The target was the transcription regulator PadR N-terminal domain-containing protein from unclassified Theionarchaea.

Target sequence: MLSFHDGLILMLLAQKEMYGYELMKSLGEFTSGIYEPKSGTLYPALKRLEKRGLISSRMREVEGNTLKYYRITDKGKKRLERMWTIISRIQGLRSKIGV

Starting nanobody, numbered sequentially along the chain: EVQLVESGGGVVQPGRSLRLSCAASGFTLSEYFMHWVRQAPGKGLEWIGNIFGEDPPIYNPSLKSLVTISRDDSTNTLYLQMNSLRAEDTAIYYCARSLDPIQGVYVNAKYFDSWGKGTLVTVSS

Computed backbone of the complex, before any changes:
């Protein structure tokens, strides 16, 4: 089972390939500041996701610098589909308990 | 506040070794990518290498055999060991922090969010 934060990472990378700063910024914006990991938190999570084959990385040259970019894999997309099922059930449960 | 203070620079004879220190405060070194970068007169910012977390250091390939980067987490201090120094190693040496694993031969300062003031190393007879 993916952690909630790992699922957010996968969802953002499913939109486009990002380097770490872009991903940190996107996580912070998407969660309204609730989850904005820095390097010491984000990169271990990315390393675990890559080891599981859910994301992959490559080096790209940007303005003379070489940066590491991450993208979701097909395996990552399949894992994300399972998470969507759970999110849908949570949304349905909220309606039932809120009545 | 984030602060980086380099020390250990000075005049050294060709062929000698030198160790530079970078004392960090306001953050934990191991949680960020920490780099050594140097700038010779009239030159760009030449990347020496970086260290992050428990990973082995990564080096500029042209300097790899001459340098060693290490970190002492108990004193929050970054080190650069330089061996077999040459006149072309004369430069201002900086420690720098980044959020990403930045590499290159020459680097753009915009991708580093904190810099020290630098320490001058002069290799001269």
């Amino acid at each position: 089972m993916l952690s909630f934060h790992d699922g957010l990472i996968l969802m953002l990378l499913a939109q486009k390939e990002m380097y770490g700063y872009e991903l940190m910024k996107s996580l912070g914006e998407f969660t309204s500041g609730i989850y904005e990991p820095k390097s010491g938190t984000l990169y271990p999570a990315l390393k675990r996701l890559e080891k599981r084959g859910l994301i992959s990385s490559r080096m790209r040259e940007v303005e003379g610098n070489t940066l590491k970019y991450y993208r979701i894999t097909d395996k990552g997309k399949k894992r994300l589909e399972r998470m969507w099922t759970i999110i849908s059930r949570i949304q349905g449960l909220r309606s039932k308990i809120g009545v | 506040e984030v602060q980086l203070v380099e020390s250990g620079g000075g005049v050294v004879q060709p062929g000698r070794s030198l160790r530079l220190s970078c004392a960090a405060s306001g953050f934990t070194l191991s949680e960020y990518f920490m780099h050594w970068v140097r700038q010779a007169p009239g030159k760009g910012l030449e990347w020496i290498g970086n260290i992050f977390g428990e990973d082995p250091p990564i080096y500029n390939p042209s300097l790899k055999s001459l340098v060693t980067i290490s970190r002492d987490d108990s004193t929050n201090t970054l080190y650069l060991q330089m061996n077999s120094l040459r006149a072309e190693d004369t430069a201002i040496y900086y420690c720098a922090r980044s959020l990403d694993p930045i590499q290159g031969v020459y680097v753009n300062a915009k991708y580093f969010d904190s810099w020290g003031k630098g320490t001058l190393v002069t290799v001269s007879s």

All structures and effects on binding described here were computed predictions, not measurements.

The first design, Y32L+D100K, altered the binder's Tyr32 in CDR1, which grazed target Lys38 and Ser39, and its Asp100 in CDR3. The aspartate lay against target Tyr19 and Gly20 and hydrogen-bonded to Tyr43 and the backbone of Gly20 and Tyr21. The predicted consequence was weakened binding, and the starting sequence remained the template, the best design so far. No reliable pose emerged, but lysine probably could not replace a carboxylate accepting hydrogen bonds at the start of a helix.

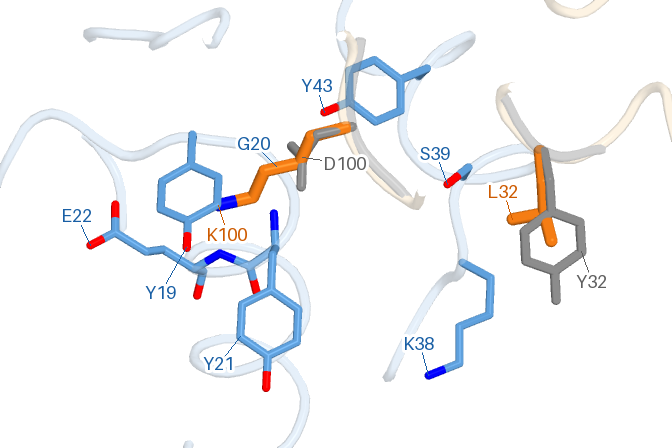
Y32L+D100K laid onto the earlier pose, with old side chains gray, new ones orange and target residues, including Gly20, Tyr21, Ser39 and Tyr43, blue. Throughout, dashed lines are the polar contacts of just the one model drawn; the discussion ignores those that don't recur across predictions.

Y111W replaced a CDR3 tyrosine that hydrogen-bonded to target Glu63 and rested on Asn65 and Leu67. Its computed effect on binding was favorable, and this design became the template. Tryptophan covered target Tyr19 and Val62 as well as Asn65 and Leu67, and hydrogen-bonded to Asn65 instead of Glu63. Target Asn65 also gained a backbone hydrogen bond from binder Tyr106 while losing contact with binder Ile102. The broader ring probably suited this partly hydrophobic surface.

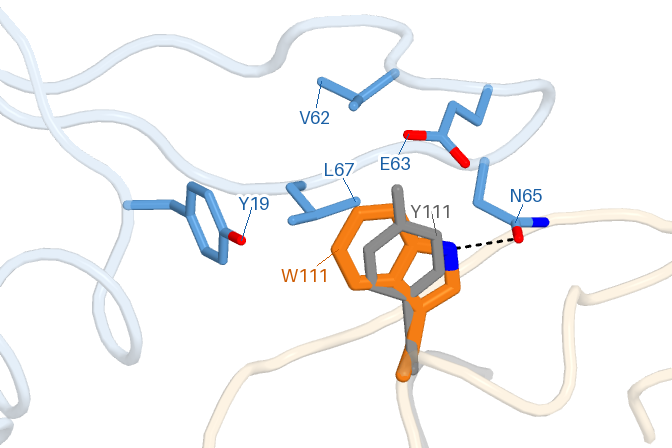
Y111W beside target Tyr19, Val62, Glu63, Asn65 and Leu67.

F33M exchanged a CDR1 ring that sat against target Ser39 and Tyr43. Grafting it onto the template loosened the modelled grip. Methionine retained only the Tyr43 contact, suggesting that a flexible chain filled the site less well than a flat ring.

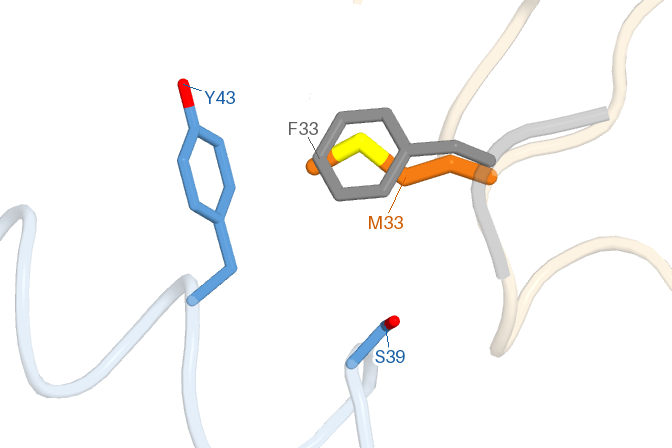
F33M beside target Ser39 and Tyr43.

Y32D+Q103N changed the binder's lightly engaged Tyr32 and its CDR3 Gln103, whose backbone hydrogen-bonded to that of target Thr66. In the prediction, the pair seemed to hurt binding badly. Asn103 kept the bond, Asp32 brushed target Ser39, and binder Leu99 gained a backbone hydrogen bond to target Tyr43. These contacts did not explain the loss.

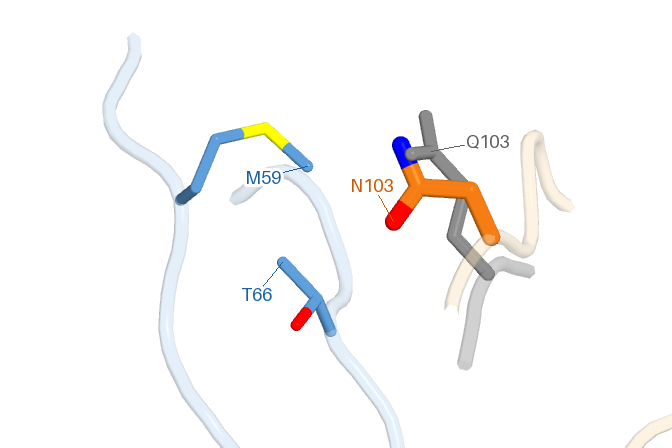
Q103N near target Met59 and Thr66.

D100F+G104F placed rings at the binder's hydrogen-bonding Asp100 and at Gly104, a CDR3 residue that skimmed target Asn65. With the template as the baseline, predicted affinity fell sharply. No dependable pose was obtained; either removing the carboxylate or crowding the loop could have been responsible.

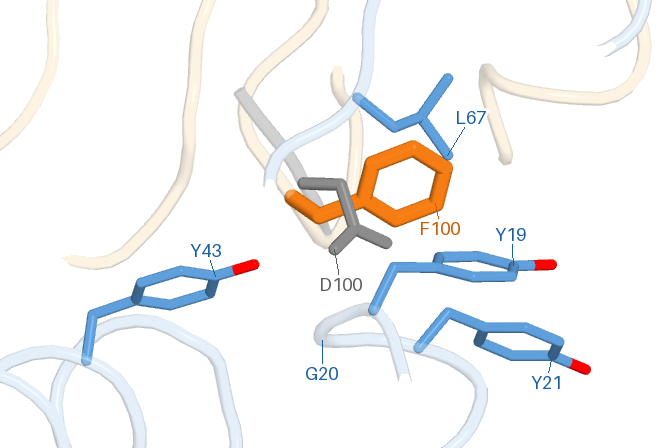
D100F laid onto the earlier pose, near target Tyr19, Gly20, Tyr21 and Tyr43.

Q103M+W111F altered the binder's Gln103, backbone-paired with target Thr66, and its Trp111, which spanned target Tyr19, Val62, Asn65 and Leu67. The computed consequence was weaker binding. Met103 kept the pairing and reached target Met59. Phe111 touched target Glu63 but lost Tyr19, and the hydrogen bonds from binder positions 106 and 111 to target Asn65 disappeared, which may have outweighed the added packing.

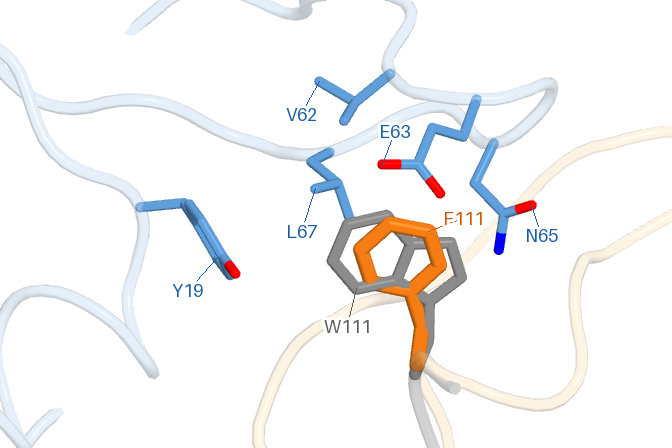
W111F among target Tyr19, Val62, Glu63, Asn65 and Leu67.

L99N+W111F combined the same ring swap with a change at CDR3 Leu99, which contacted target Tyr21 and Met24 and made a backbone hydrogen bond to Ser39. The predicted effect on binding was essentially null, and the template was retained. Asn99 preserved all three contacts, so a hydrophobic side chain appeared dispensable there, while Phe111 sat as in the preceding design.

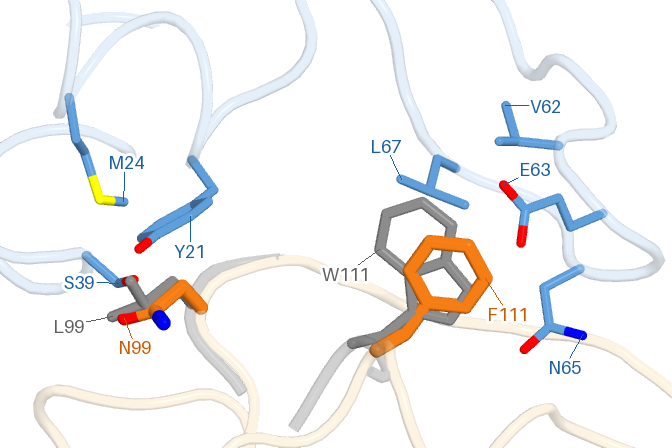
L99N+W111F with target Tyr21, Met24, Ser39, Asn65 and Leu67.

W111F was then made alone, removing the indole that hydrogen-bonded to target Asn65. On the template, it loosened the predicted grip. Phenylalanine lay against target Val62, Glu63, Asn65 and Leu67 but could not donate that bond, and the bond from binder Tyr106 was lost again. By inference, L99N had offset this cost in the preceding design.

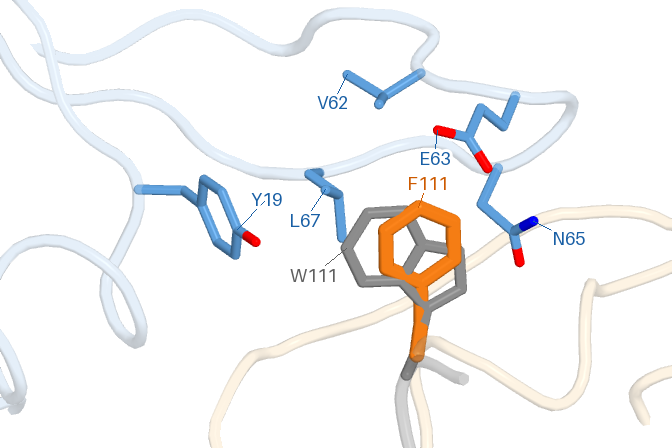
W111F beside target Val62, Glu63, Asn65 and Leu67.

Q103E+W111T replaced the binder's glutamine at target Thr66 and its tryptophan over target Val62 and Leu67. As modelled, the swaps appeared to harm binding greatly. Glu103 held no stable contact, Thr111 reached only target Asn65, and the salt bridge from binder Lys110 to target Glu63 was lost. This stretch of CDR3 had apparently lost much of its support.

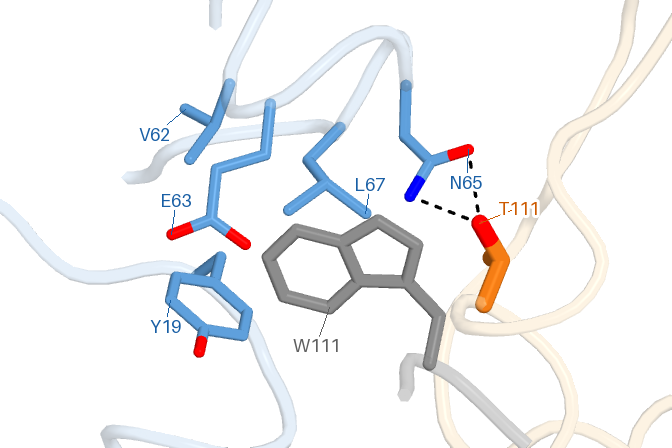
W111T near target Val62, Glu63, Asn65 and Leu67.

Q103M alone changed a binder glutamine that held target Thr66 only through the backbone. Relative to the template, it raised predicted affinity and was carried forward. Methionine kept the hydrogen bond and also leaned on Thr66, plausibly adding nonpolar contact beside the paired backbones.

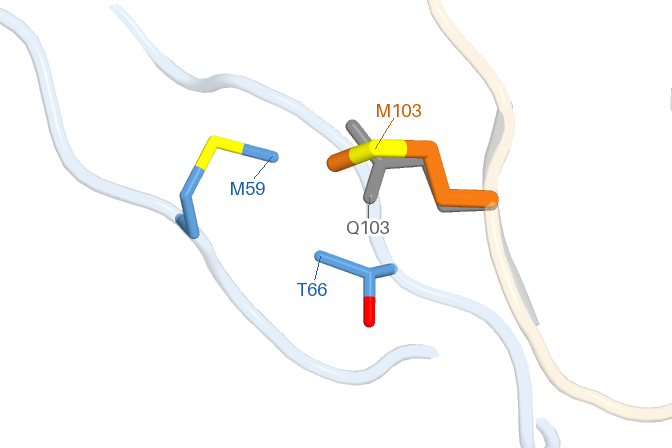
Q103M near target Met59 and Thr66.

D55A+D100N removed two binder charges: CDR2 Asp55, salt-bridged to target Lys47, and Asp100, hydrogen-bonded to target Gly20, Tyr21 and Tyr43. The expected consequence was greatly weakened binding. The binder could not be placed reliably, which suggested that at least one carboxylate was important without showing which.

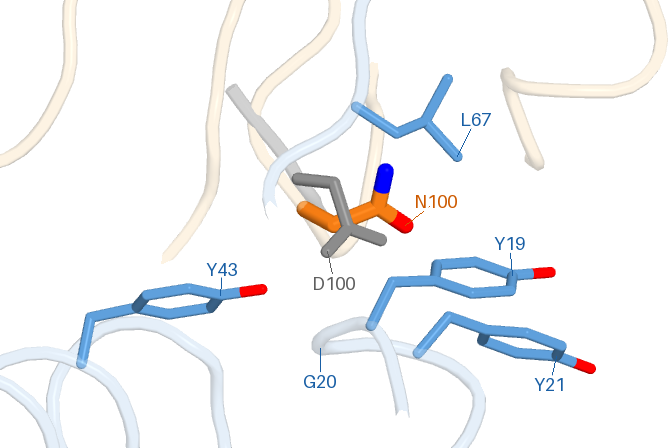
D100N with target Tyr19, Gly20, Tyr21 and Tyr43.

P101F+W111Y changed CDR3 Pro101, which rested on target Tyr43, and reverted binder Trp111, then on target Val62, Asn65 and Leu67. The computed effect on binding was unfavorable. Phe101 reached target Met59 and Lys68, whereas Tyr111 lacked the Val62 contact and the Asn65 hydrogen bond. Given the earlier gain from tryptophan, the reversion was a likely contributor.

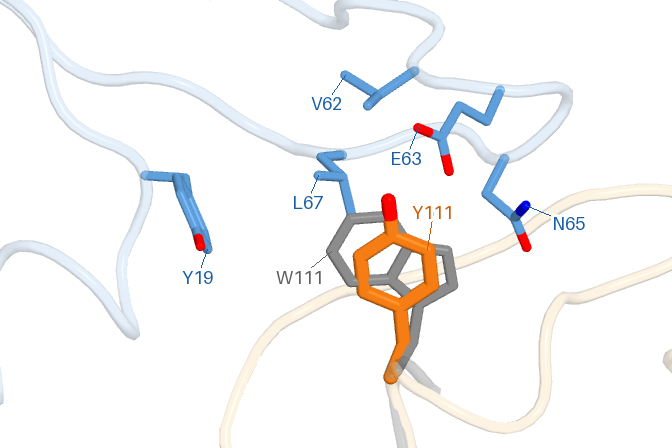
W111Y beside target Val62, Asn65 and Leu67.

D55L+W111S removed the binder's charged partner for target Lys47 and its ring over target Val62 and Leu67. Grafting both onto the template severely loosened the predicted grip. No trustworthy pose resulted, perhaps because two separate anchors had been taken away together.

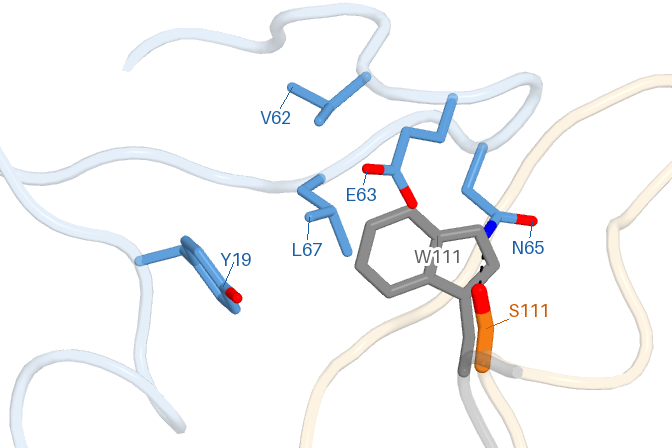
W111S with target Val62, Glu63, Asn65 and Leu67.

F33W enlarged the CDR1 ring lying on target Ser39 and Tyr43. The prediction indicated that it hurt binding substantially. Tryptophan only grazed Tyr43, and binder Phe52 in CDR2 lost contact with target Gly40, as though the larger ring had disturbed the fit against this helix.

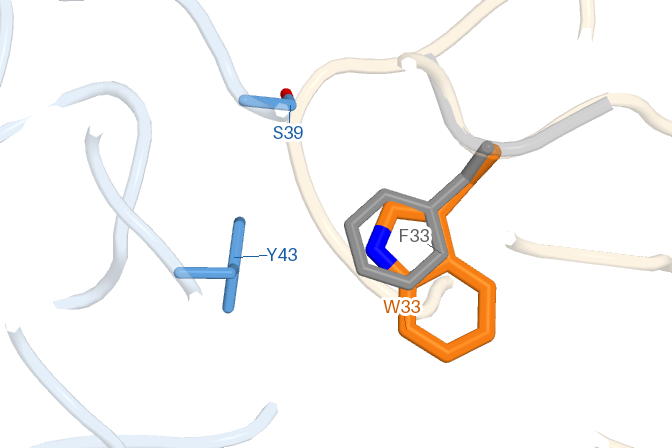
F33W beside target Ser39 and Tyr43.

I102P replaced a CDR3 isoleucine then touching target Asn65 and Leu67. Against the template, computed affinity dropped steeply. There was no reliable pose to inspect, but proline may have forced an unsuitable backbone shape just before the pairing with target Thr66.

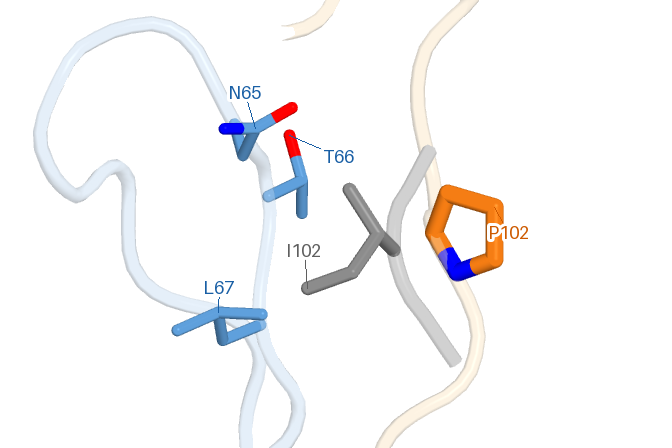
I102P with target Asn65, Thr66 and Leu67.

F33H put a smaller, polar ring where the binder's phenylalanine met target Ser39 and Tyr43. The consequence was much weaker predicted binding. The pose was uncertain, although the three swaps at this position together implied that size, shape and hydrophobicity all mattered.

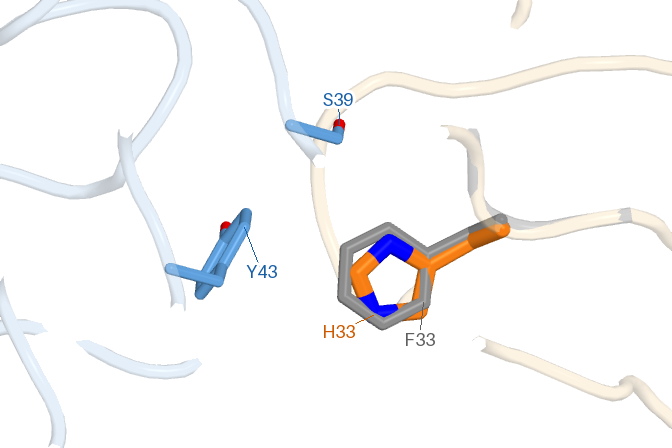
F33H with target Ser39 and Tyr43.

P101N exchanged the binder proline resting on target Tyr43. Its modelled effect on binding was unfavorable. Asparagine made only glancing contact with target Tyr43, Thr66 and Leu67, and the binder lost packing against target Met24, Lys38 and Ser39. A small polar residue probably offered neither the rigidity nor the nonpolar surface of a ring.

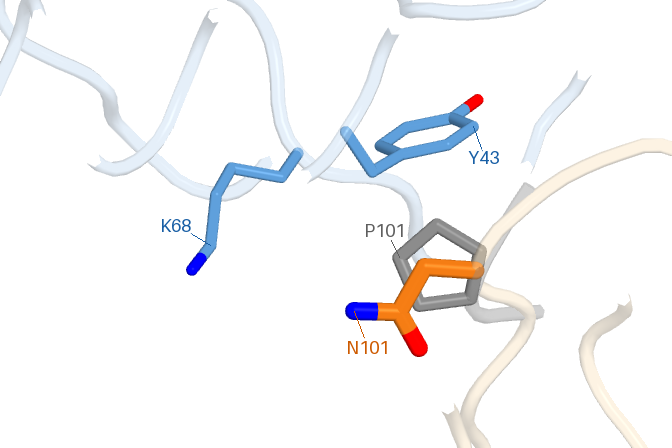
P101N near target Tyr43 and Lys68.

L99P+I102V altered the binder's leucine at target Tyr21, Met24 and Ser39 and its isoleucine at target Asn65 and Leu67. Grafting the pair onto the template improved the predicted grip, and both were kept. Pro99 reproduced the leucine's contacts and Val102 touched only Asn65, so contacts did not explain the gain. Proline may have stiffened the loop helpfully, but neither swap was tested alone.

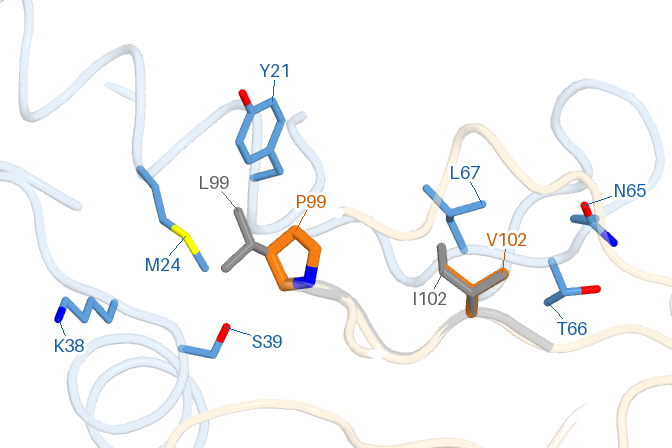
L99P+I102V with target Tyr21, Met24, Ser39, Asn65 and Leu67.

E54D+P101F shortened a CDR2 glutamate that had no persistent target contact and replaced the binder proline on target Tyr43. The pair appeared to help computed binding and was carried forward. Asp54 remained unengaged, while Phe101 lay against target Met59, Leu67 and Lys68. Binder Val102 gained target Leu67, although packing against target Tyr19 and Met24 was lost. The ring's contact with the target's strands was a plausible benefit, but it was never isolated.

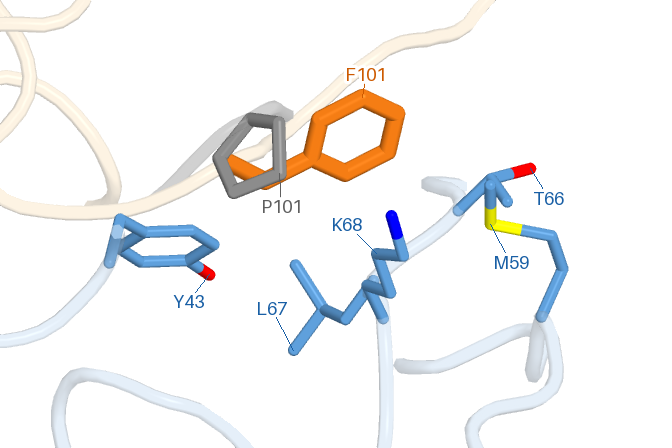
P101F among target Tyr43, Met59, Leu67 and Lys68.

This design, E54D+L99P+P101F+I102V+Q103M+Y111W relative to the start, was the best overall. Its interface was modelled confidently, and its predicted binding was far better than that of the starting nanobody.

Final sequence: EVQLVESGGGVVQPGRSLRLSCAASGFTLSEYFMHWVRQAPGKGLEWIGNIFGDDPPIYNPSLKSLVTISRDDSTNTLYLQMNSLRAEDTAIYYCARSPDFVMGVYVNAKWFDSWGKGTLVTVSS

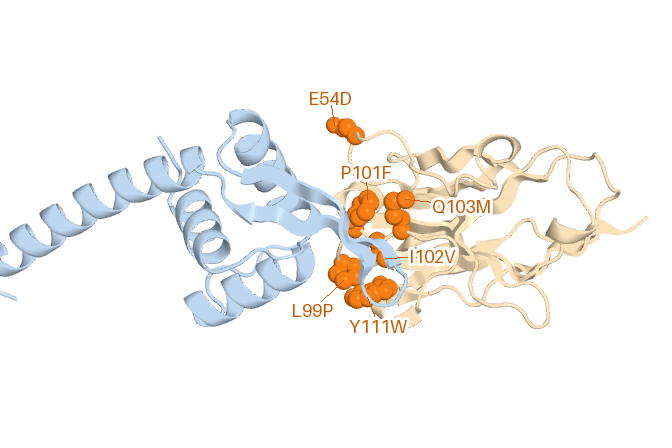
The final complex, with the target pale blue, the binder pale orange and side chains differing from the start as orange spheres.

The predictions favored a CDR3 that gripped the target segment from Met59 to Lys68. The clearest preferences were tryptophan at binder position 111, combining a broad ring with a hydrogen bond to target Asn65, and methionine at 103, beside target Thr66. Binder Pro99, Phe101 and Val102, like the unengaged Asp54, were favored only as parts of pairs. Backbone hydrogen bonds from binder Tyr106 and Asn108 to target Asn65, and the salt bridge from binder Lys110 to target Glu63, supported this side of the interface.

Against the target's helices, the favored designs kept binder Asp100 at target Gly20, Tyr21 and Tyr43, binder Phe33 and Phe52 on target Ser39 and Tyr43, and binder Asp55 opposite target Lys47. In the binder, the predictions argued against methionine, tryptophan or histidine at 33, asparagine at 101, proline at 102 and smaller residues at 111. They also disfavored every design that replaced Tyr32, Asp55 or Asp100, although each of those swaps came with a second change.